User: My target is a 2'-5' RNA ligase family protein from Hyphomicrobiales, and my starting design is a 74-residue minibinder.

Target: MYAITISASSRVQAFWEQVKRASAFERTSSIEALGYAPHLTLARFGEATPNSLLEAARSLQQTRAFSLTFDHIGYFDVNPIVLWLSPRPSQQLLDLHAELHEHVDPQLCDPHYLPSCWTPHLTTASSVDVAHRDKVMEFVSLPFEPLSLSFDAIDVVSWPPVRILSRMPLQQVET

Starting design: MSRRRRRARRLKRKGLLAVQEYRYYRRRRRSSPEARRKAEAARAEMKRLLKEMERVEGIDEQFLKNFKKALREQ

In silico complex, binder last:
């Protein structure tokens, strides 16, 4: 499988603390097991030509690094349940996502990642047993201290296992 | 890029932001009167933008179908 993501490399401790909290609903942390930085997936592919994805990622090379603030816990009510952190609406994130999707084949992309279908999310647990649903509902209603991450790279990855096929550092924010 | 293409692109990007604001504030509407008001405002903006999108050339039918589906979310 292939994905194009944005990832964060610095000041990520608060994210990993949230992954640890979410792992209470898993036998072992699914997100720690990835061995991969905190990331949002912009596009996801079952079948793809890696060179076409590398070309699509390069079209975003003028993107500046930016921050997102995550202030709520969300979940996908599927089997297994997925827990994630919800970002505040960001024009920068949505413009980046829309720009990427001008350069990828929509027929090859997972429909959940297409423009207007996409729920931006930072996954904290991907293998929560549905038996925990009532506990998850309580967990997502608890007070949540907002956290911010600076996203500083666009990655092209394959998995499993996670392999970074390309990492493109985003331009630093100046002024 | 033509004026039609730039117009359609701007309109789609405004629509995508309105969808995300709707989804974001809708999830919080029971715990915050402000979030309820913002969700309602975002949904109204989606309806306004849809009317405009249906009148301009360059917005594909799949985008409109997906946007209408997002508008029907509770």
């Amino acid at each position: 499988m292939y994905a194009i993501t944005i990832s964060a490399s610095s000041r990520v401790q608060a994210f990993w603390e949230q992954v640890k909290r979410a792992s209470a609903f898993e036998r072992t942390s699914s997100i720690e097991a990835l061995g991969y930085a905190p990331h949002l997936t912009l596009a996801r592919f079952g079948e793809a030509t890696p060179n076409s994805l590398l070309e699509a990622a390069r079209s975003l090379q003028q993107t500046r690094a930016f921050s997102l603030t995550f202030d709520h816990i969300g979940y996908f009510d599927v089997n297994p349940i997925v827990l994630w952190l919800s970002p505040r609406p960001s024009q920068q994130l949505l413009d980046l996502h829309a720009e990427l999707h001008e350069h990828v084949d929509p027929q090859l992309c997972d429909p959940h990642y297409l423009p207007s279908c996409w729920t931006p999310h930072l996954t904290t647990a991907s293998s929560v047993d549905v038996a925990h649903r009532d506990k998850v509902m309580e967990f997502v209603s608890l007070p949540f201290e907002p956290l911010s991450l600076s996203f500083d790279a666009i990655d092209v990855v394959s998995w499993p296992p996670v392999r970074i096929l390309s990492r493109m550092p985003l331009q630093q924010v100046e002024t | 890029m033509s004026r039609r293409r730039r117009r359609a692109r701007r309109l789609k990007r405004k629509g995508l932001l309105a969808v995300q604001e709707y989804r974001y504030y809708r999830r919080r509407r029971r715990s915050s009167p402000e979030a309820r008001r913002k969700a309602e405002a975002a949904r109204a903006e989606m309806k306004r933008l849809l009317k405009e999108m249906e009148r301009v050339e360059g917005i594909d039918e799949q985008f409109l179908k997906n946007f209408k589906k997002a508008l029907r979310e509770q």

What is the site like?

Advisor: On the target, a helix presents Q91, L94 and the acidic D95, E99 and E102. Loops contribute P89, P115, S116 and W118, and a strand carries D71 and H72. The binder meets them mainly with its first helix. All structures and binding effects here come from computation, not measurement.

User: Does the binder swap R9K improve binding?

Advisor: No, it's predicted to be roughly neutral. Lysine at this first-helix position keeps arginine's salt bridges to target E99 and E102, so either positive side chain seems to serve. The starting design remains the best design so far.

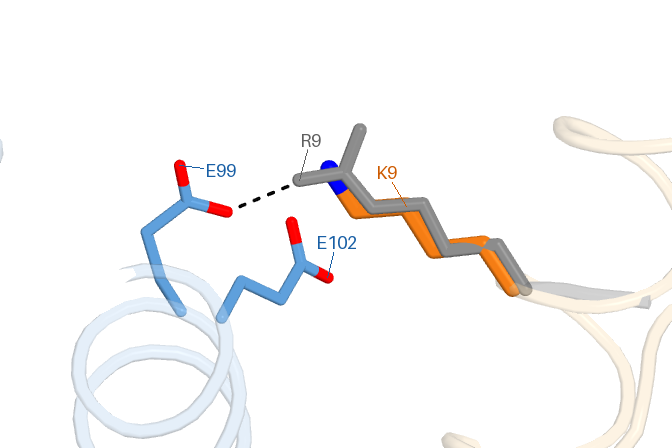
R9K beside target E99 and E102, with the old side chain gray, the new one orange and target residues blue. These views use one predicted model apiece and draw its polar contacts as dashes; the text follows the consensus of the predictions, so the two can differ.

User: What happens to binding in the R13K+R28H+N66Q mutant?

Advisor: It likely drops sharply. Binder K13 rests against target D95, giving up arginine's salt bridges to E99 and E102. Binder H28 still touches target H72 but loses the hydrogen bond to it and the bridge to D71. In the third helix, Q66 loosens the contact with target C117. Lost charge pairing may matter, but no swap is isolated.

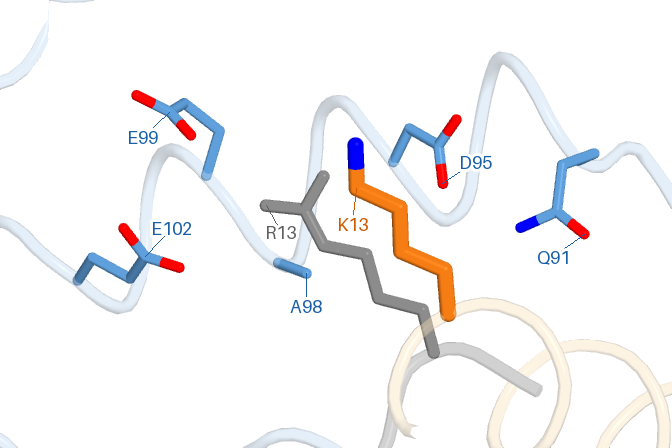
R13K with target D95, E99 and E102.

User: Is R13N+V19L+R23I favourable or unfavourable?

Advisor: Strongly unfavourable, by prediction. It removes the arginines that pair with target E99 and E102 and hydrogen-bond to the S116 backbone, whereas binder V19 only grazes that serine. The mutant has no reliable modelled placement, so its new contacts are unknown.

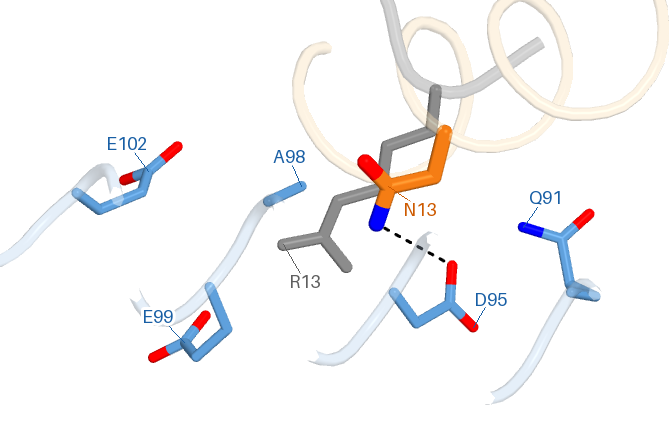
R13N near target D95, E99 and E102.

User: Suppose someone swaps in R13E+V19A+R27I. Is that an upgrade?

Advisor: No, a large predicted downgrade. Binder V19 and R27 start with only glancing contacts, the latter with target W84 and S86. R13E puts a negative charge where arginine pairs with target glutamates. Repulsion is plausible, but the pose is too uncertain to show it.

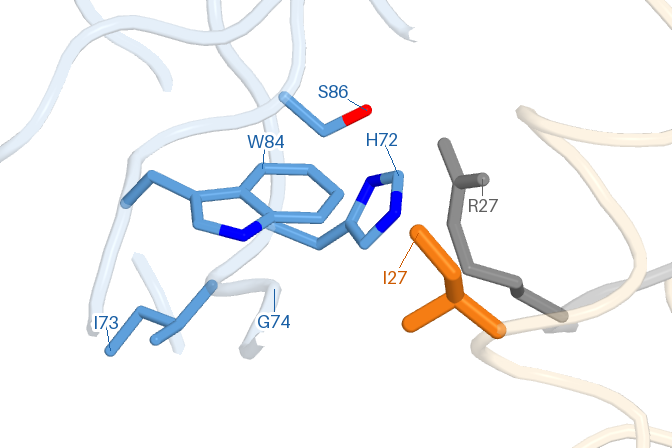
R27I with target H72, W84 and S86.

User: True or false: R9Y+R13N+Y24W makes a weaker binder.

Advisor: True, it's predicted to be much weaker. The arginines facing target E99 and E102 both become neutral residues, and tryptophan lacks the hydroxyl that binder Y24 can offer target D71. No dependable pose emerges to show what replaces those contacts.

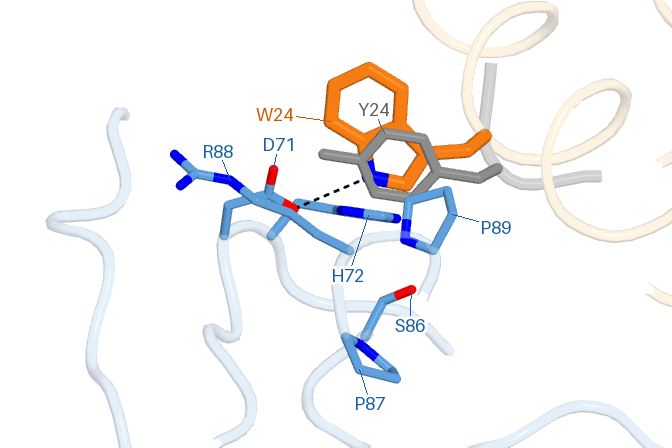
Y24W among target D71, R88 and P89.

User: True or false: R13N+L16F+R28L binds less tightly than the best design so far.

Advisor: True, far less tightly in the prediction. Binder L16 lies against target P115 and S116, while the larger F16 reaches L94, H97, P115 and W118. However, binder N13 and L28 lose their predecessors' salt bridges, and R9 loses target E102. The broader packing apparently cannot make up for that.

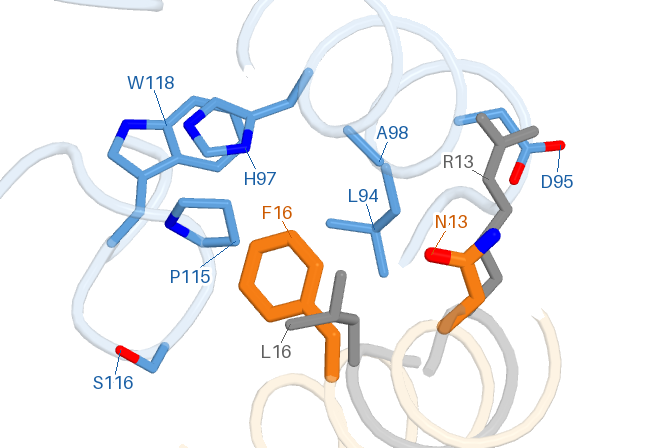
L16F and R13N with target L94, D95, H97, P115 and W118.

User: Does L16M improve binding?

Advisor: No, it's predicted to make binding worse. Methionine keeps the contact with target P115 but loses S116. Branched leucine may fit this loop better than a flexible, unbranched chain.

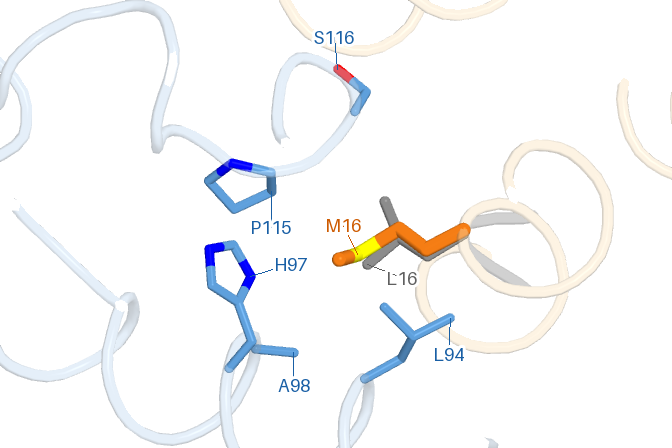
L16M beside target P115 and S116.

User: What happens to binding with R13G+L16A+R28K?

Advisor: It likely falls a long way. G13 and K28 lose the arginines' salt bridges, and A16 only skims target L94 and P115. Binder K12 takes over target E102 from R9 without rescuing the mutant. Glycine may also destabilize the helix.

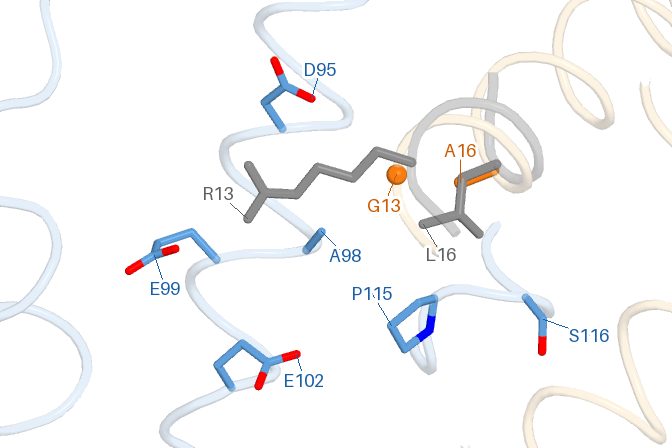
R13G and L16A with target E99, E102, P115 and S116.

User: State whether R28N is favourable or unfavourable.

Advisor: Favourable, as computed. Asparagine gives up arginine's bonds to target D71 and H72 and makes no lasting contact itself, while binder Y24 and R27 settle against H72. A shorter side chain may leave them room, though the contacts don't fully explain the gain. This mutant becomes the best design so far.

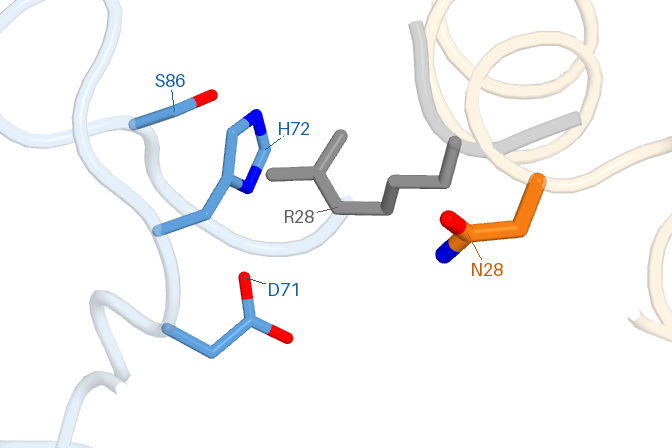
R28N near target D71, H72 and S86.

User: Suppose R36A+Q62R+F67Y is added to it. Is that an upgrade?

Advisor: Yes, a predicted upgrade. In the binder's third helix, R62 now reaches target P106 and Y67 brushes S116, where neither predecessor holds a contact. Second-helix position 36 stays off the interface. Binder R23 shows its original hydrogen bond to the target S116 backbone again. Wider coverage may help, but the credit can't be divided. All three swaps carry forward.

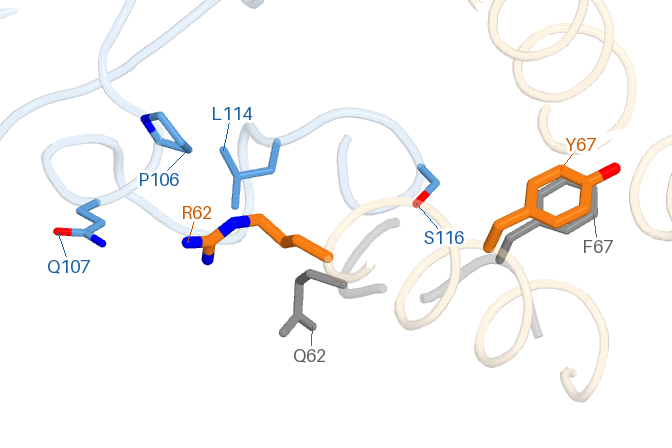
Q62R and F67Y with target P106 and S116.

User: True or false: R23G+R55E+R62Q weakens binding.

Advisor: True, the expected loss is large. G23 cannot reach the backbone of target S116, Q62 lets go of P106, and binder R27 trades target H72 for W84. Second-helix position 55 is off the interface either way. Lost anchoring and a glycine within the first helix are both plausible causes.

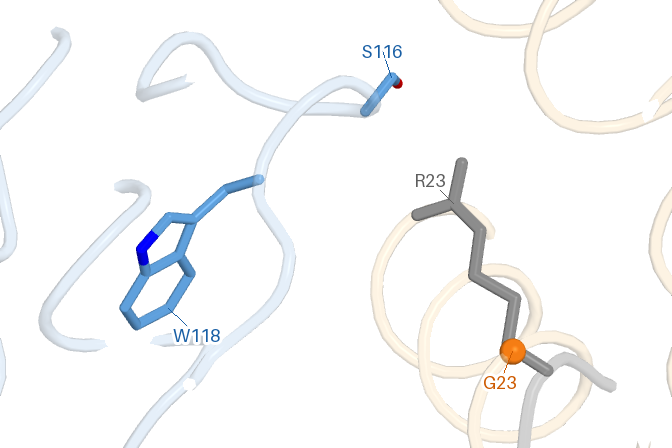
R23G near target S116 and W118.

User: True or false: R9E+L17H+E21Q binds less tightly than the best design so far.

Advisor: True, predicted binding is far weaker. Binder E9 replaces salt bridges with a like charge beside target E102, which should repel. H17 hydrogen-bonds to target Q91 but loses leucine's hydrophobic contact with L94, while Q21 still rests on target P89. Binder R23 and R62 also lose their holds on target S116 and P106.

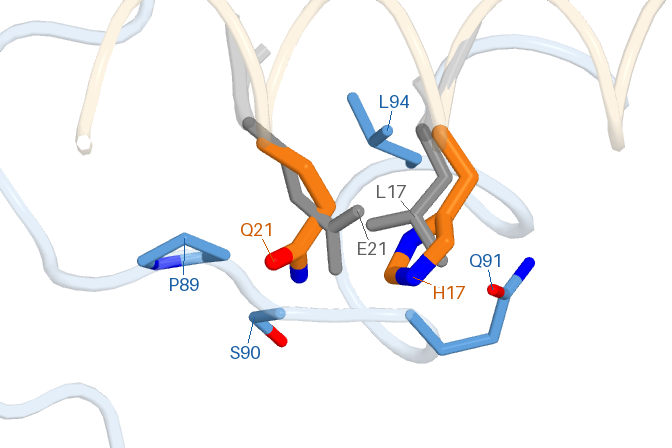
L17H and E21Q with target P89, Q91 and L94.

User: Does Y24R improve binding?

Advisor: No, modelled binding gets worse. Tyrosine hydrogen-bonds to target D71 and lies against H72, R88 and P89. Arginine makes a salt bridge to D71 and hydrogen bonds to H72, S86 and the P87 backbone. But the binder shifts: its R9 loses target E99 and E102, and its R13 trades E99 for D95. Local gains seem to cost more farther along the helix.

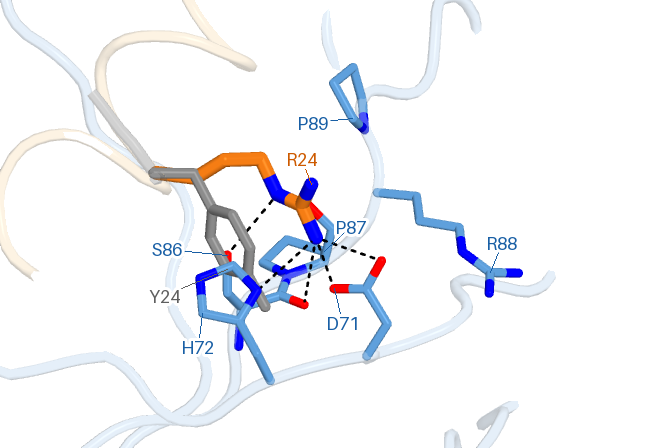
Y24R with target D71, H72, S86 and P87, the old binder laid onto the new pose.

User: What happens to binding with R13H?

Advisor: It likely stays put. Histidine gives up the bridges to target E99 and E102, but hydrogen-bonds to D95 and sits against A98. Binder K12 picks up target E102. Together these may compensate, so R13's bridges look replaceable here. The best design so far keeps R13.

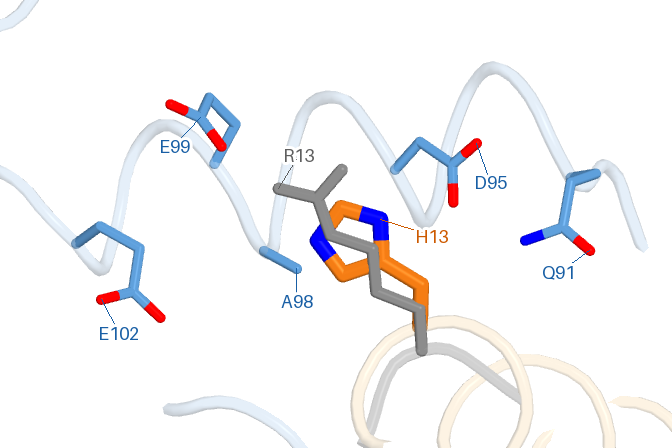
R13H with target D95, A98, E99 and E102.

User: Is R13Q+E21D+R23A favourable or unfavourable?

Advisor: Very unfavourable in the prediction. It removes the arginines serving target E99, E102 and S116, and shortens the side chain lying on target P89. The mutant can't be placed with confidence, so the cause stays uncertain.

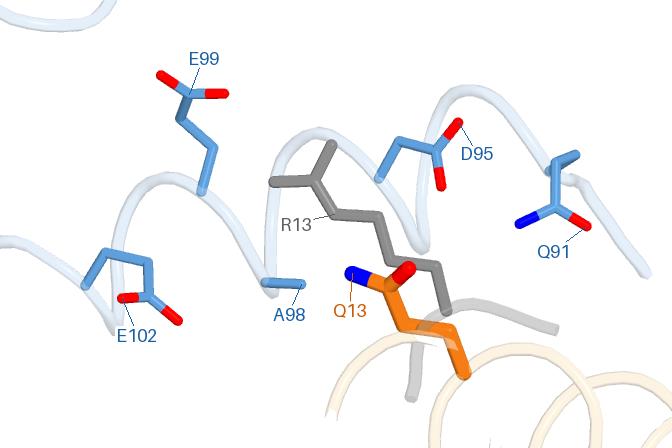
R13Q near target D95, E99 and E102.

User: Would swapping in Q20Y+Y24H+R27Q be an upgrade?

Advisor: No, a computed downgrade. Binder Q20 touches target L94 and bonds to the W118 backbone, whereas Y20 bonds to S86 and the P87 backbone. H24 bonds to those too and keeps target D71, while Q27 trades target H72 for the I73 backbone. Meanwhile, binder R62 and F63 leave target P106 and P115, which may outweigh the new hydrogen bonds.

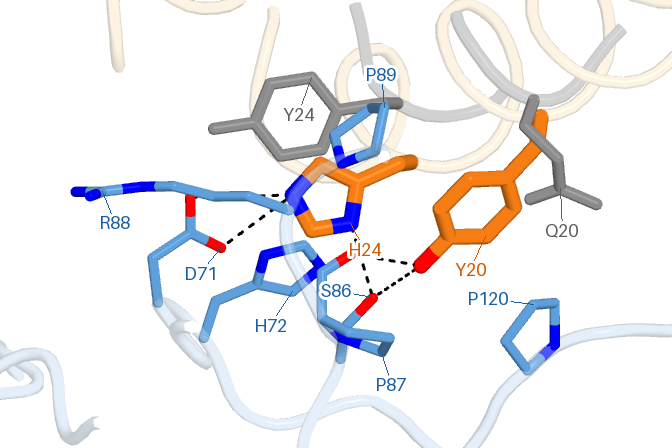
Y24H and Q20Y with target D71, S86, P87 and P120.

User: True or false: R13Y+R23F+Y67L makes a weaker binder.

Advisor: True, a much weaker one is predicted. Binder Y13 meets target H97, A98 and P115 instead of the glutamates. F23 loses the hydrogen bond to target S116, and L67 loses its light touch there. The pose moves, and binder Q20 leaves target L94. These rings seem poor substitutes for the arginines, though their separate effects are unknown.

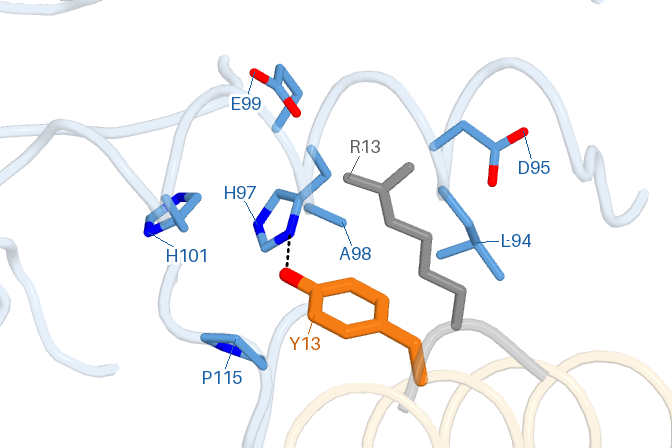
R13Y with target H97, A98 and P115.

User: True or false: Y22H+N28Q+R62L binds less tightly than the best design so far.

Advisor: False; it's predicted to bind more tightly, so these swaps are kept. Binder Q28, longer than asparagine, reaches target H72. L62 keeps the contact with target P106, suggesting that nonpolar packing suffices there. Position 22 stays off the interface. Binder Y24 gains target P87 and R27 gains W84, although R13 loses E102. No single swap can take the credit.

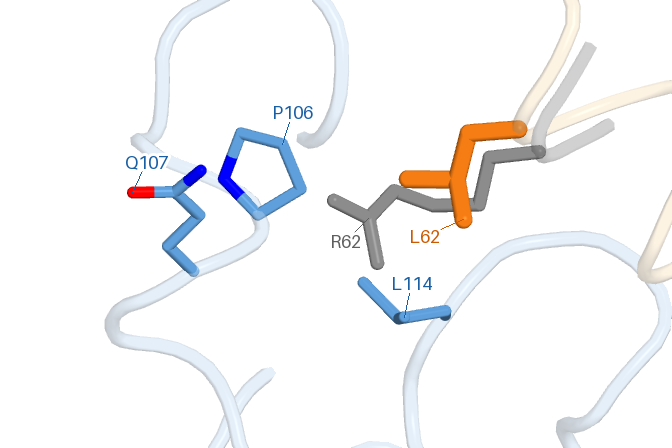
R62L beside target P106, Q107 and L114.

User: Which design is best overall?

Advisor: That mutant, which is the starting design with Y22H+R28Q+R36A+Q62L+F67Y. It's predicted to bind far better than the start, with a confidently modelled interface.

Final design: MSRRRRRARRLKRKGLLAVQEHRYYRRQRRSSPEAARKAEAARAEMKRLLKEMERVEGIDELFLKNYKKALREQ

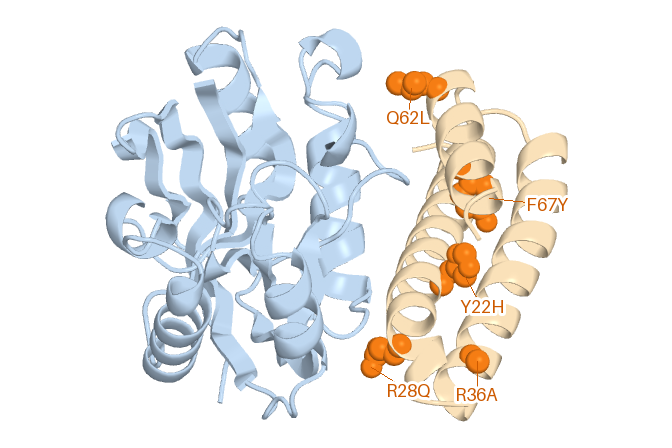
The final complex, with the target pale blue, the binder pale orange and side chains that differ from the start as orange spheres.

User: What does this target want from a binder?

Advisor: The predictions favour a first helix that brings positive charge to target E99 and E102. Arginine or lysine serves at binder position 9, and arginine at 13, where histidine is tolerated with different contacts. In the middle, they favour leucine over methionine at 16, against target P115 and S116. The best design also keeps L17 and Q20 against target L94, E21 against P89, and R23 donating hydrogen bonds to the loop backbone, though those positions change only in combinations.

Farther along, they favour tyrosine over arginine at 24, beside target D71 and P89, with binder R27 nearby and a neutral amide at 28. In the third helix, the better designs have arginine or leucine at 62 reaching target P106.

They argue against acidic residues facing the target's glutamates, stripping several interface arginines together, and adding local hydrogen bonds at the expense of contacts elsewhere.